Designing a minibinder against a Halobacteriovorax polyketide cyclase

The target is a polyketide cyclase from Halobacteriovorax, possibly one domain of it: MKLKHSITINSPLASVWSTTVDVNNWNKWTPTIETSSLNDESFSLGSSATIKQPDMAESIWTITQFEDKESFTWETSVPGLKMIASHRLVEVNPNETTNILILEVKGLLSFILWPILKGKIRNSLEKENEGLKSFCEQR

The starting binder is: SLEEELQELLRRFAEELKEFLESKGNAEDFAEVIDNFVEKEDPSPEVVKLFKKKAILAFEIFQQFFQ

The predicted pose of the binder on its target:
């Protein structure tokens, strides 16, 4: 089960990407993050980050796919449920970038939890993209 | 198969679970919701135990993860 949200940002791809991979500062533009901290020296394949969101338990997200200035994927899991978040940039032109967010939920518990998760995930993806756009366009 | 019957029962319960979680009821109230659903659906005895375990786990994960 997955949801997708895309937004077009009036900012060059390199600028949007540098904001995206700067995990320690996501709380400055993502309204759904209280704290975010990279657990490793670099943001690359196999690295992890600790993410705290309001009204949610702390979670550890591990990077499973990374393509510099293009995309990354990271995941977190608990028994019976896995969440997979993909981030992809597409250059529209030198001054416009589309950010594509996809969140996939897997596992047996995804069937029972989907009705309540769907709305929460859609809201989170929308707020993340809107925050990224606002931050990148105000620089 | 047993797994297919379990998945279908979980899928049918999903909306009731959503309504309960939105009502912010306690664990004791949730046990009653589960029991009433099982009585209504009357699934195979093997599935009842597995279903209750998964429904309780889903409630606990939601409470831990999404407050």
């Amino acid at each position: 089960m997955k949801l997708k949200h895309s937004i077009t940002i009036n900012s060059p791809l390199a600028s949007v990407w540098s904001t995206t991979v700067d995990v320690n500062n996501w709380n400055k533009w993502t309204p759904t993050i209280e704290t975010s901290s990279l657990n490793d020296e670099s943001f690359s394949l196999g690295s992890s980050a600790t993410i705290k969101q309001p009204d949610m338990a702390e979670s550890i997200w591990t990077i499973t796919q990374f393509e510099d200035k293009e995309s990354f994927t990271w995941e977190t899991s608990v028994p019976g449920l896995k969440m997979i978040a993909s981030h992809r940039l597409v250059e529209v032109n030198p001054n416009e970038t589309t950010n594509i967010l996809i969140l996939e939920v897997k596992g047996l518990l995804s069937f029972i939890l989907w009705p309540i998760l769907k709305g929460k995930i859609r809201n989170s993806l929308e707020k993340e993209n809107e925050g990224l756009k606002s931050f990148c366009e105000q620089r | 198969s047993l797994e297919e019957e379990l998945q279908e029962l979980l899928r049918r319960f999903a909306e009731e679970l959503k309504e309960f979680l939105e009502s912010k009821g306690n664990a004791e109230d949730f046990a009653e919701v589960i029991d009433n659903f099982v009585e209504k659906e009357d699934p195979s005895p093997e599935v009842v135990k597995l279903f209750k375990k998964k429904a309780i786990l889903a409630f606990e994960i939601f409470q831990q993860f999404f407050q």

All structures and outcomes here are computed predictions, and none comes from an experiment.

The first design makes the replacement E22Q in the binder's first helix, and it is predicted to be neutral. Glutamate and glutamine both only graze the target's Ile116, so the charge seems to matter little. The starting sequence remains the working design.

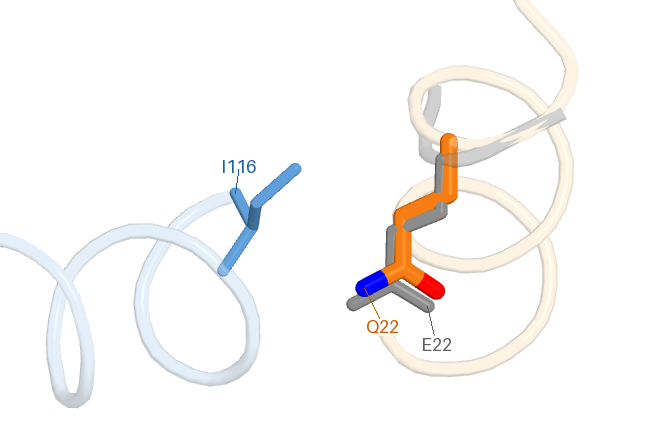
E22Q beside target Ile116, with the old side chain in gray, the new one in orange and the target in blue. Dashes in these pictures mark polar contacts in a single prediction; the text counts only contacts that most of the models share.

I61L, in the third helix, leaves predicted binding about the same. Isoleucine rests on the target's Leu109, whereas leucine meets its Val78 and Leu81, and binder Leu10 picks up target Leu108. This looks like an even trade of hydrophobic contacts, and it is not kept.

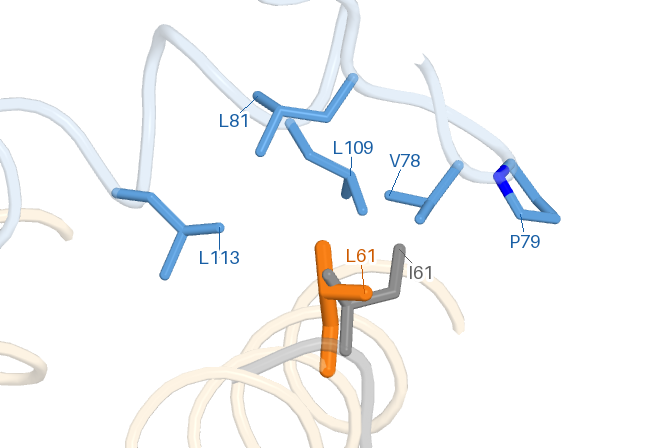
I61L among target Val78, Pro79, Leu81, Leu109 and Leu113.

Pairing K18E in the first helix with Q64L in the third gives a predicted loss. Binder Lys18 lies against target Pro115 and Ile116, while binder Gln64 only brushes target Ala57. The variant cannot be placed reliably on the target, and neither replacement can be blamed alone.

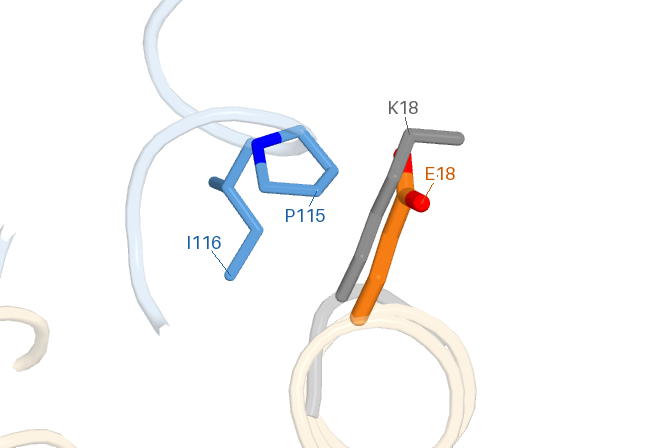
K18E near target Pro115 and Ile116.

The next design combines L10H and F66H, and the predicted effect is strongly negative. In the working design, Leu10 on the first helix meets target Ile112, and Phe66 on the third meets target Met56, Leu117 and Lys120. No dependable binding arrangement emerges with the histidines, which may be too polar for these largely greasy surfaces.

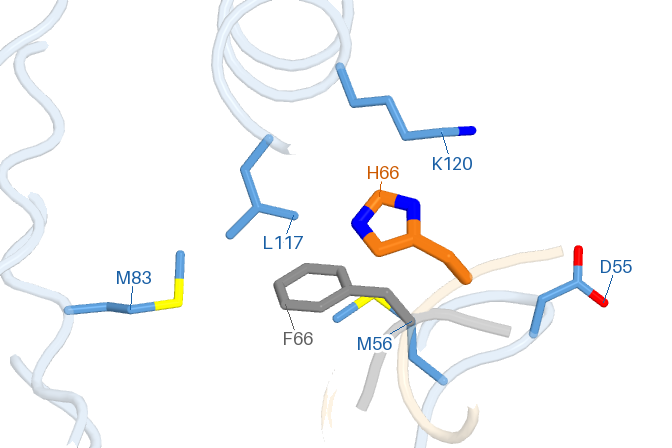
F66H with target Asp55, Met56, Met83, Leu117 and Lys120.

A14F together with F62V is predicted to impair binding. The binder's small Ala14 sits against target Ile112 and Pro115, and its Phe62 against target Ile116 and Lys120. The variant's placement is uncertain, but crowding at position 14, lost coverage at 62, or both could be responsible.

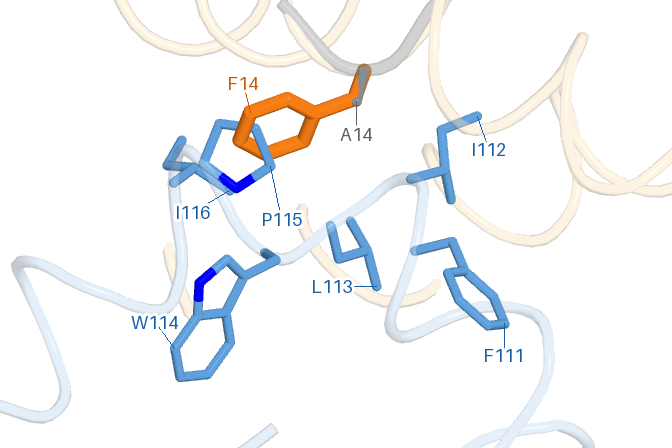
A14F laid onto the earlier design's pose, beside target residues Phe111 through Ile116.

F62Y, in the third helix, brings a large predicted gain. The ring keeps target Ile116 and Lys120 and adds Leu113. Nearby, binder Phe65 reaches target Pro79, binder Phe66 exchanges its packing on target Lys120 for Leu81, and binder Gln67 loses a backbone hydrogen bond to target Asp55. Tyrosine plausibly suits this spot because it offers a ring to the hydrophobic residues and a hydroxyl to the polar surroundings of the lysine. This becomes the working design.

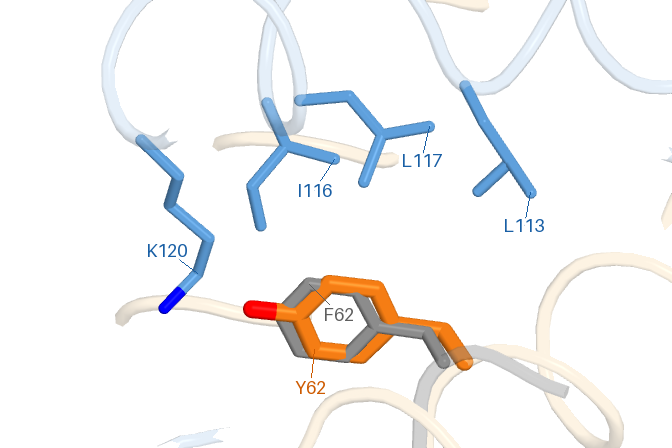
F62Y with target Leu113, Ile116, Leu117 and Lys120.

With K54Q, earlier in the same helix, the modelled interface improves. Lysine hardly reaches target Leu108 and Leu109, but glutamine settles against Leu108, perhaps because an uncharged side chain is easier to accommodate beside leucines. The binder's Leu6 and Leu10 also gain target Leu108, and its Leu17 gains Ile116, although its Lys18, Tyr62 and Phe65 lose packing on target Pro115, Lys120 and Pro79, respectively. The replacement is carried forward.

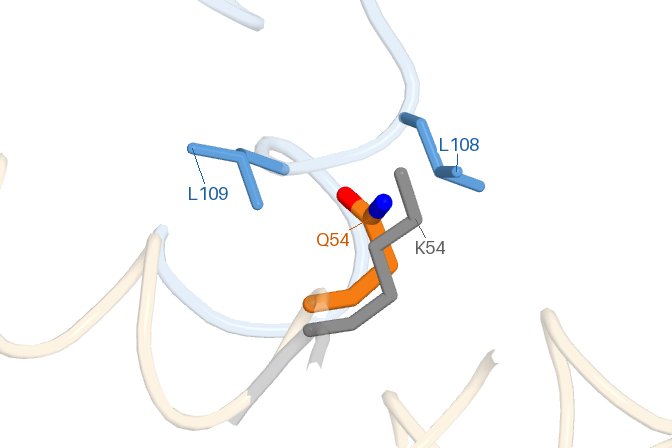
K54Q beside target Leu108 and Leu109.

F65N, near the binder's end, is predicted to be neutral and is not adopted. Asparagine keeps both the packing and the backbone hydrogen bond with target Ala57. It gives up target Val78, but binder Ile61 takes up that contact, which may compensate.

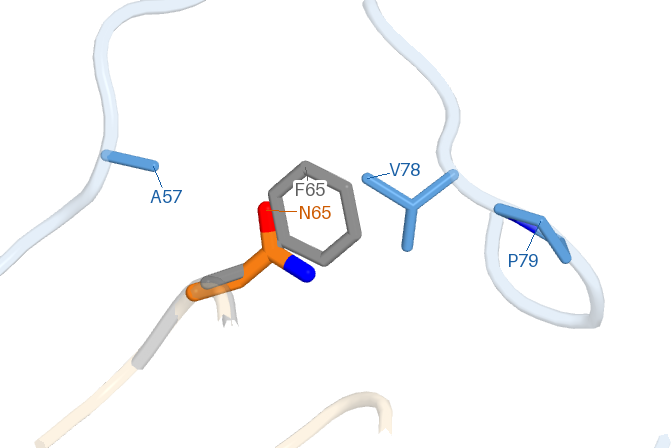
F65N with target Ala57, Val78 and Pro79.

Combining F13E with I61L produces a large predicted loss. Beforehand, binder Phe13 covers target Ile112, and binder Ile61 touches target Pro79 and Leu109. Afterwards there is no trustworthy model of the complex. Since I61L alone was neutral earlier, suspicion falls on the glutamate, which would put a charge against a hydrophobic residue.

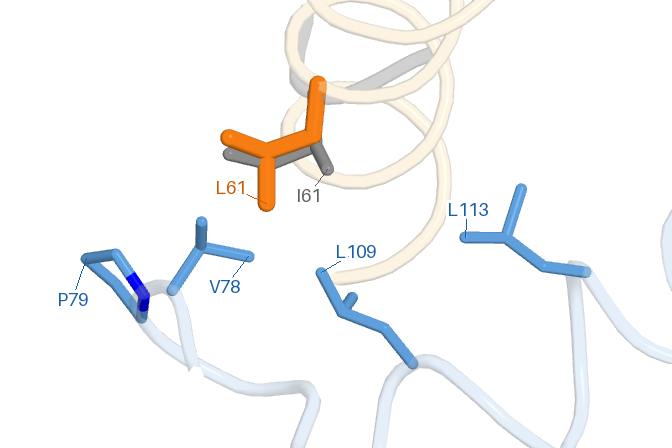
I61L near target Val78, Pro79, Leu109 and Leu113.

L10F and K18E, both in the first helix, are together predicted to be strongly deleterious. Binder Leu10 normally fits against target Leu108 and Ile112, and binder Lys18 against target Ile116, but the variant finds no convincing fit. The ring may be too bulky, or glutamate may be a poor substitute for lysine's long hydrocarbon stem.

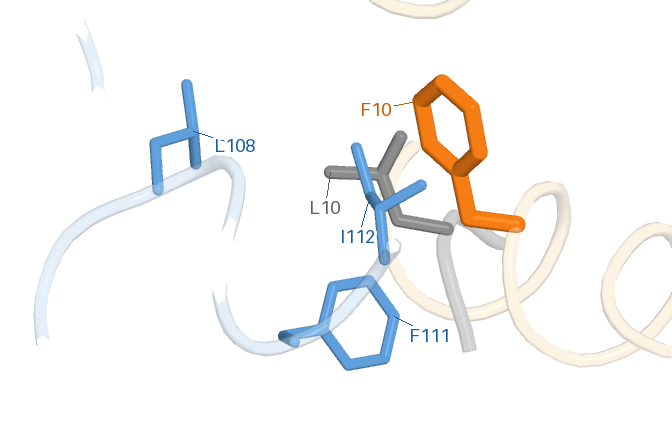
L10F with target Leu108, Phe111 and Ile112.

For I61M, the predicted effect is negative. Methionine retains target Leu109 and trades Pro79 for Val78 and Leu81. Binder Lys18 regains target Pro115, but binder Leu17 leaves target Ile116, and the hydrogen bonds that the working design's Tyr62 and Phe66 backbone make to target Lys120 disappear. The longer side chain may shift how the helices sit.

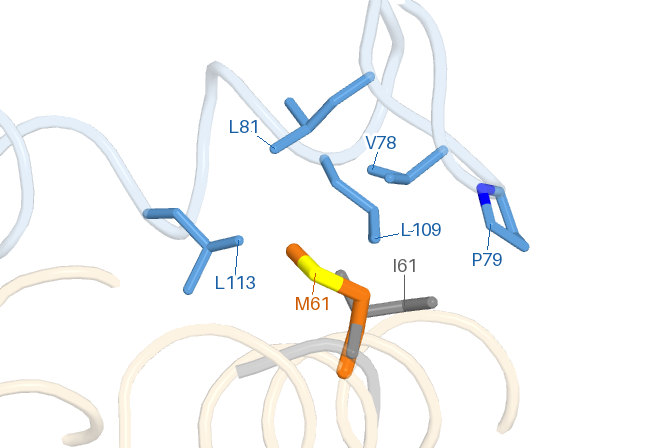
I61M among target Val78, Pro79, Leu81, Leu109 and Leu113.

The modelled interface deteriorates with Y62H. Tyrosine lies across target Leu113, Ile116 and Leu117 and hydrogen bonds to Lys120, whereas histidine only skims Leu113, Ile116 and Lys120. Its smaller, more polar ring apparently cannot fill the site, and new contacts from binder Lys18 and Gln54 to target Pro115 and Leu109 do not make up the difference.

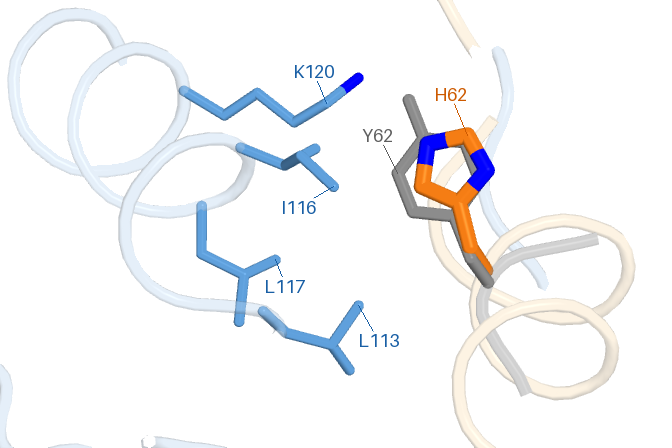
Y62H with target Leu113, Ile116, Leu117 and Lys120.

R11A in the first helix, made alongside I61V, is predicted to improve binding. Arginine leans on target Phe111, which alanine scarcely reaches. Valine keeps isoleucine's contacts with target Pro79 and Leu109, and binder Phe65 regains Pro79. Smaller side chains might let the binder settle better, but the contacts neither explain the gain clearly nor show which replacement supplies it. Both enter the working design.

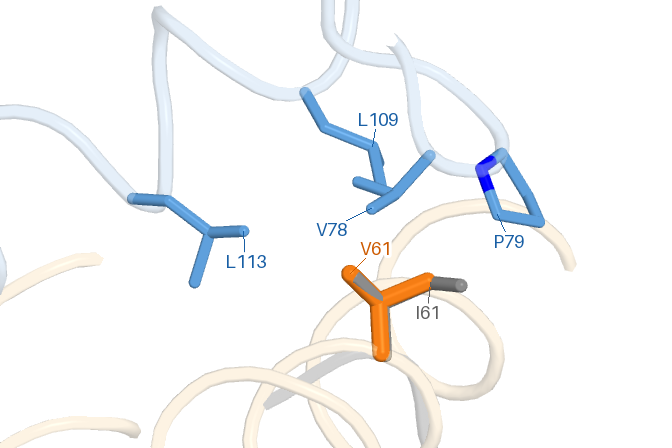
I61V near target Val78, Pro79, Leu109 and Leu113.

E19A makes no appreciable difference to predicted binding. Neither side chain at this first-helix position has a lasting contact with the target, and the glutamate stays.

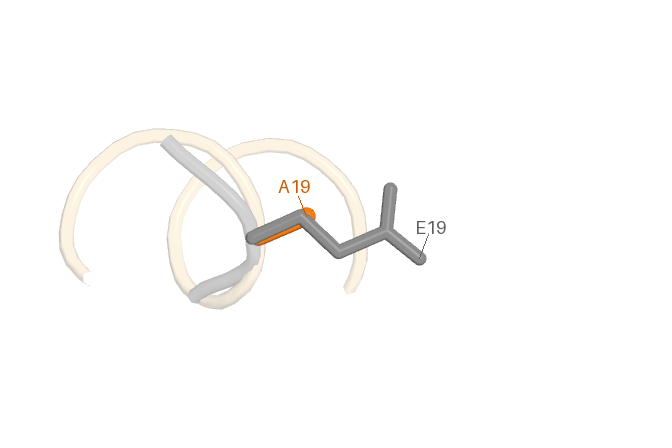
E19A, with no target residue close enough to be drawn.

F65L gives a predicted loss. Leucine holds target Val78 and the backbone hydrogen bond to Ala57, but stops packing against Ala57 and Pro79. The binder's Phe66 and Gln67 gain contacts, while its Tyr62 loses target Leu113 and Leu117 and its Leu21 loses target Ile116. Because asparagine was tolerated here in an earlier design, this wider rearrangement is a likelier cause than the missing ring alone.

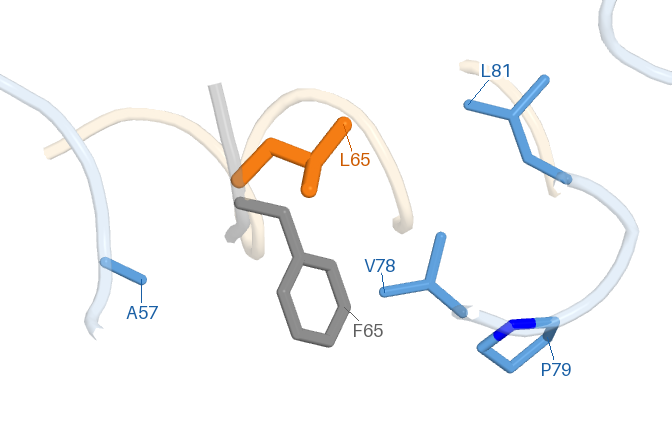
F65L with target Ala57, Val78, Pro79 and Leu81.

The predicted effect of Q7E, early in the first helix, is neutral. The two similarly shaped side chains both rest on target Phe111, suggesting that this contact tolerates a charge. The working design keeps glutamine.

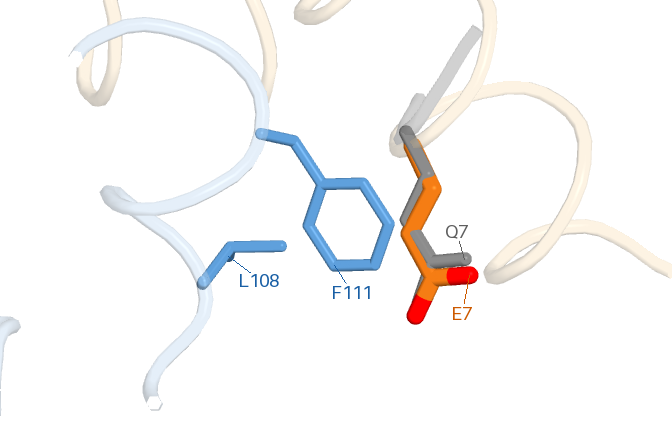
Q7E beside target Leu108 and Phe111.

F13H is predicted to impair binding severely. Phenylalanine packs against target Ile112, and with histidine the binder has no well-defined position on the target. Together with the design containing F13E, this suggests that position 13 needs a hydrophobic side chain, whether for the interface or for the binder's own fold.

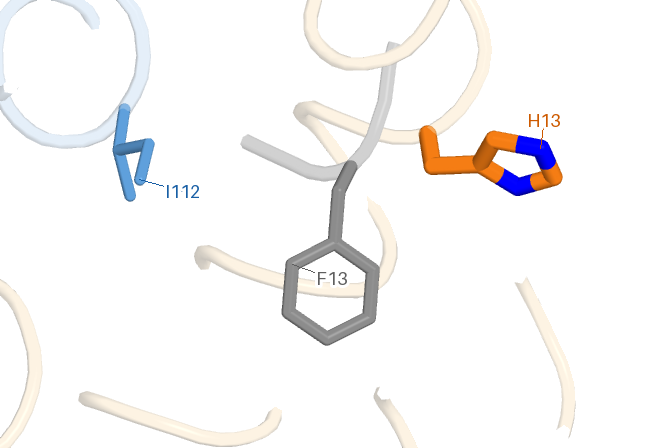
F13H beside target Ile112.

L57K with F65L, both in the third helix, is predicted to be deleterious. The new lysine keeps leucine's contact with target Leu109 and adds Pro79, while binder Leu65 retains only its backbone hydrogen bond to target Ala57. Binder Val61 loses target Pro79, and binder Tyr62 again loses target Leu113 and Leu117 as the binder's tail gains contacts. F65L alone already gives a predicted loss, so the lysine's part is unclear.

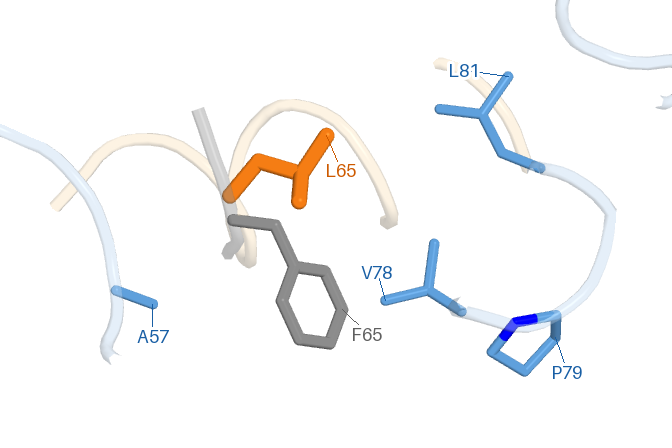
F65L near target Ala57, Val78, Pro79 and Leu81.

The best design overall carries R11A, K54Q, I61V and F62Y. It shows a large predicted gain over the start and has a confidently modelled interface.

Its sequence is: SLEEELQELLARFAEELKEFLESKGNAEDFAEVIDNFVEKEDPSPEVVKLFKKQAILAFEVYQQFFQ

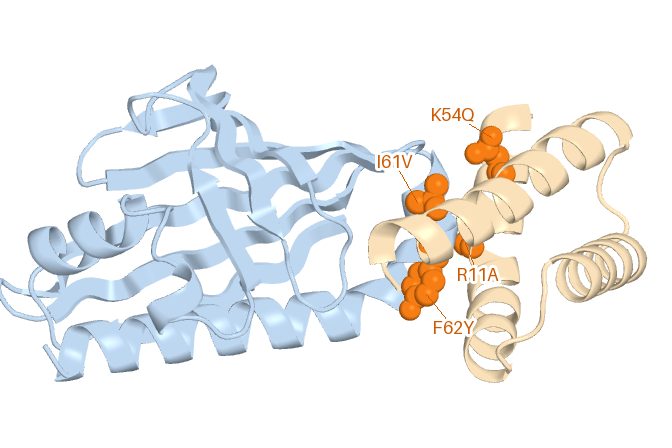
The whole final complex, with the target in pale blue, the binder in pale orange and the side chains that differ from the start as orange spheres.

The predictions favor a binder that covers the target's hydrophobic helical stretch from Leu108 to Leu117 with two helices. On the binder's first helix, that means nonpolar side chains at Leu10, Phe13, Ala14, Leu17 and Leu21, with Lys18 lying along target Ile116. On the third, the clearest preference is for Tyr62, which combines broad ring packing with a hydrogen bond to target Lys120. Uncharged glutamine is favored over lysine at binder position 54, and a compact branched residue suits 61, with valine's benefit seen only alongside Ala11. Binder Phe65 extends the interface to target Ala57, Val78 and Pro79, and binder Phe66 to target Met56, Leu81 and Met83.

The predictions argue against histidine at binder positions 13 or 62, methionine at 61 and leucine at 65. Histidine at 10 or 66, phenylalanine at 10 or 14, glutamate at 13 or 18 and valine at 62 also warrant caution, though they appear only in paired replacements. Binder positions 7, 19 and 22 tolerate the charge changes tried and look like the freest places to vary.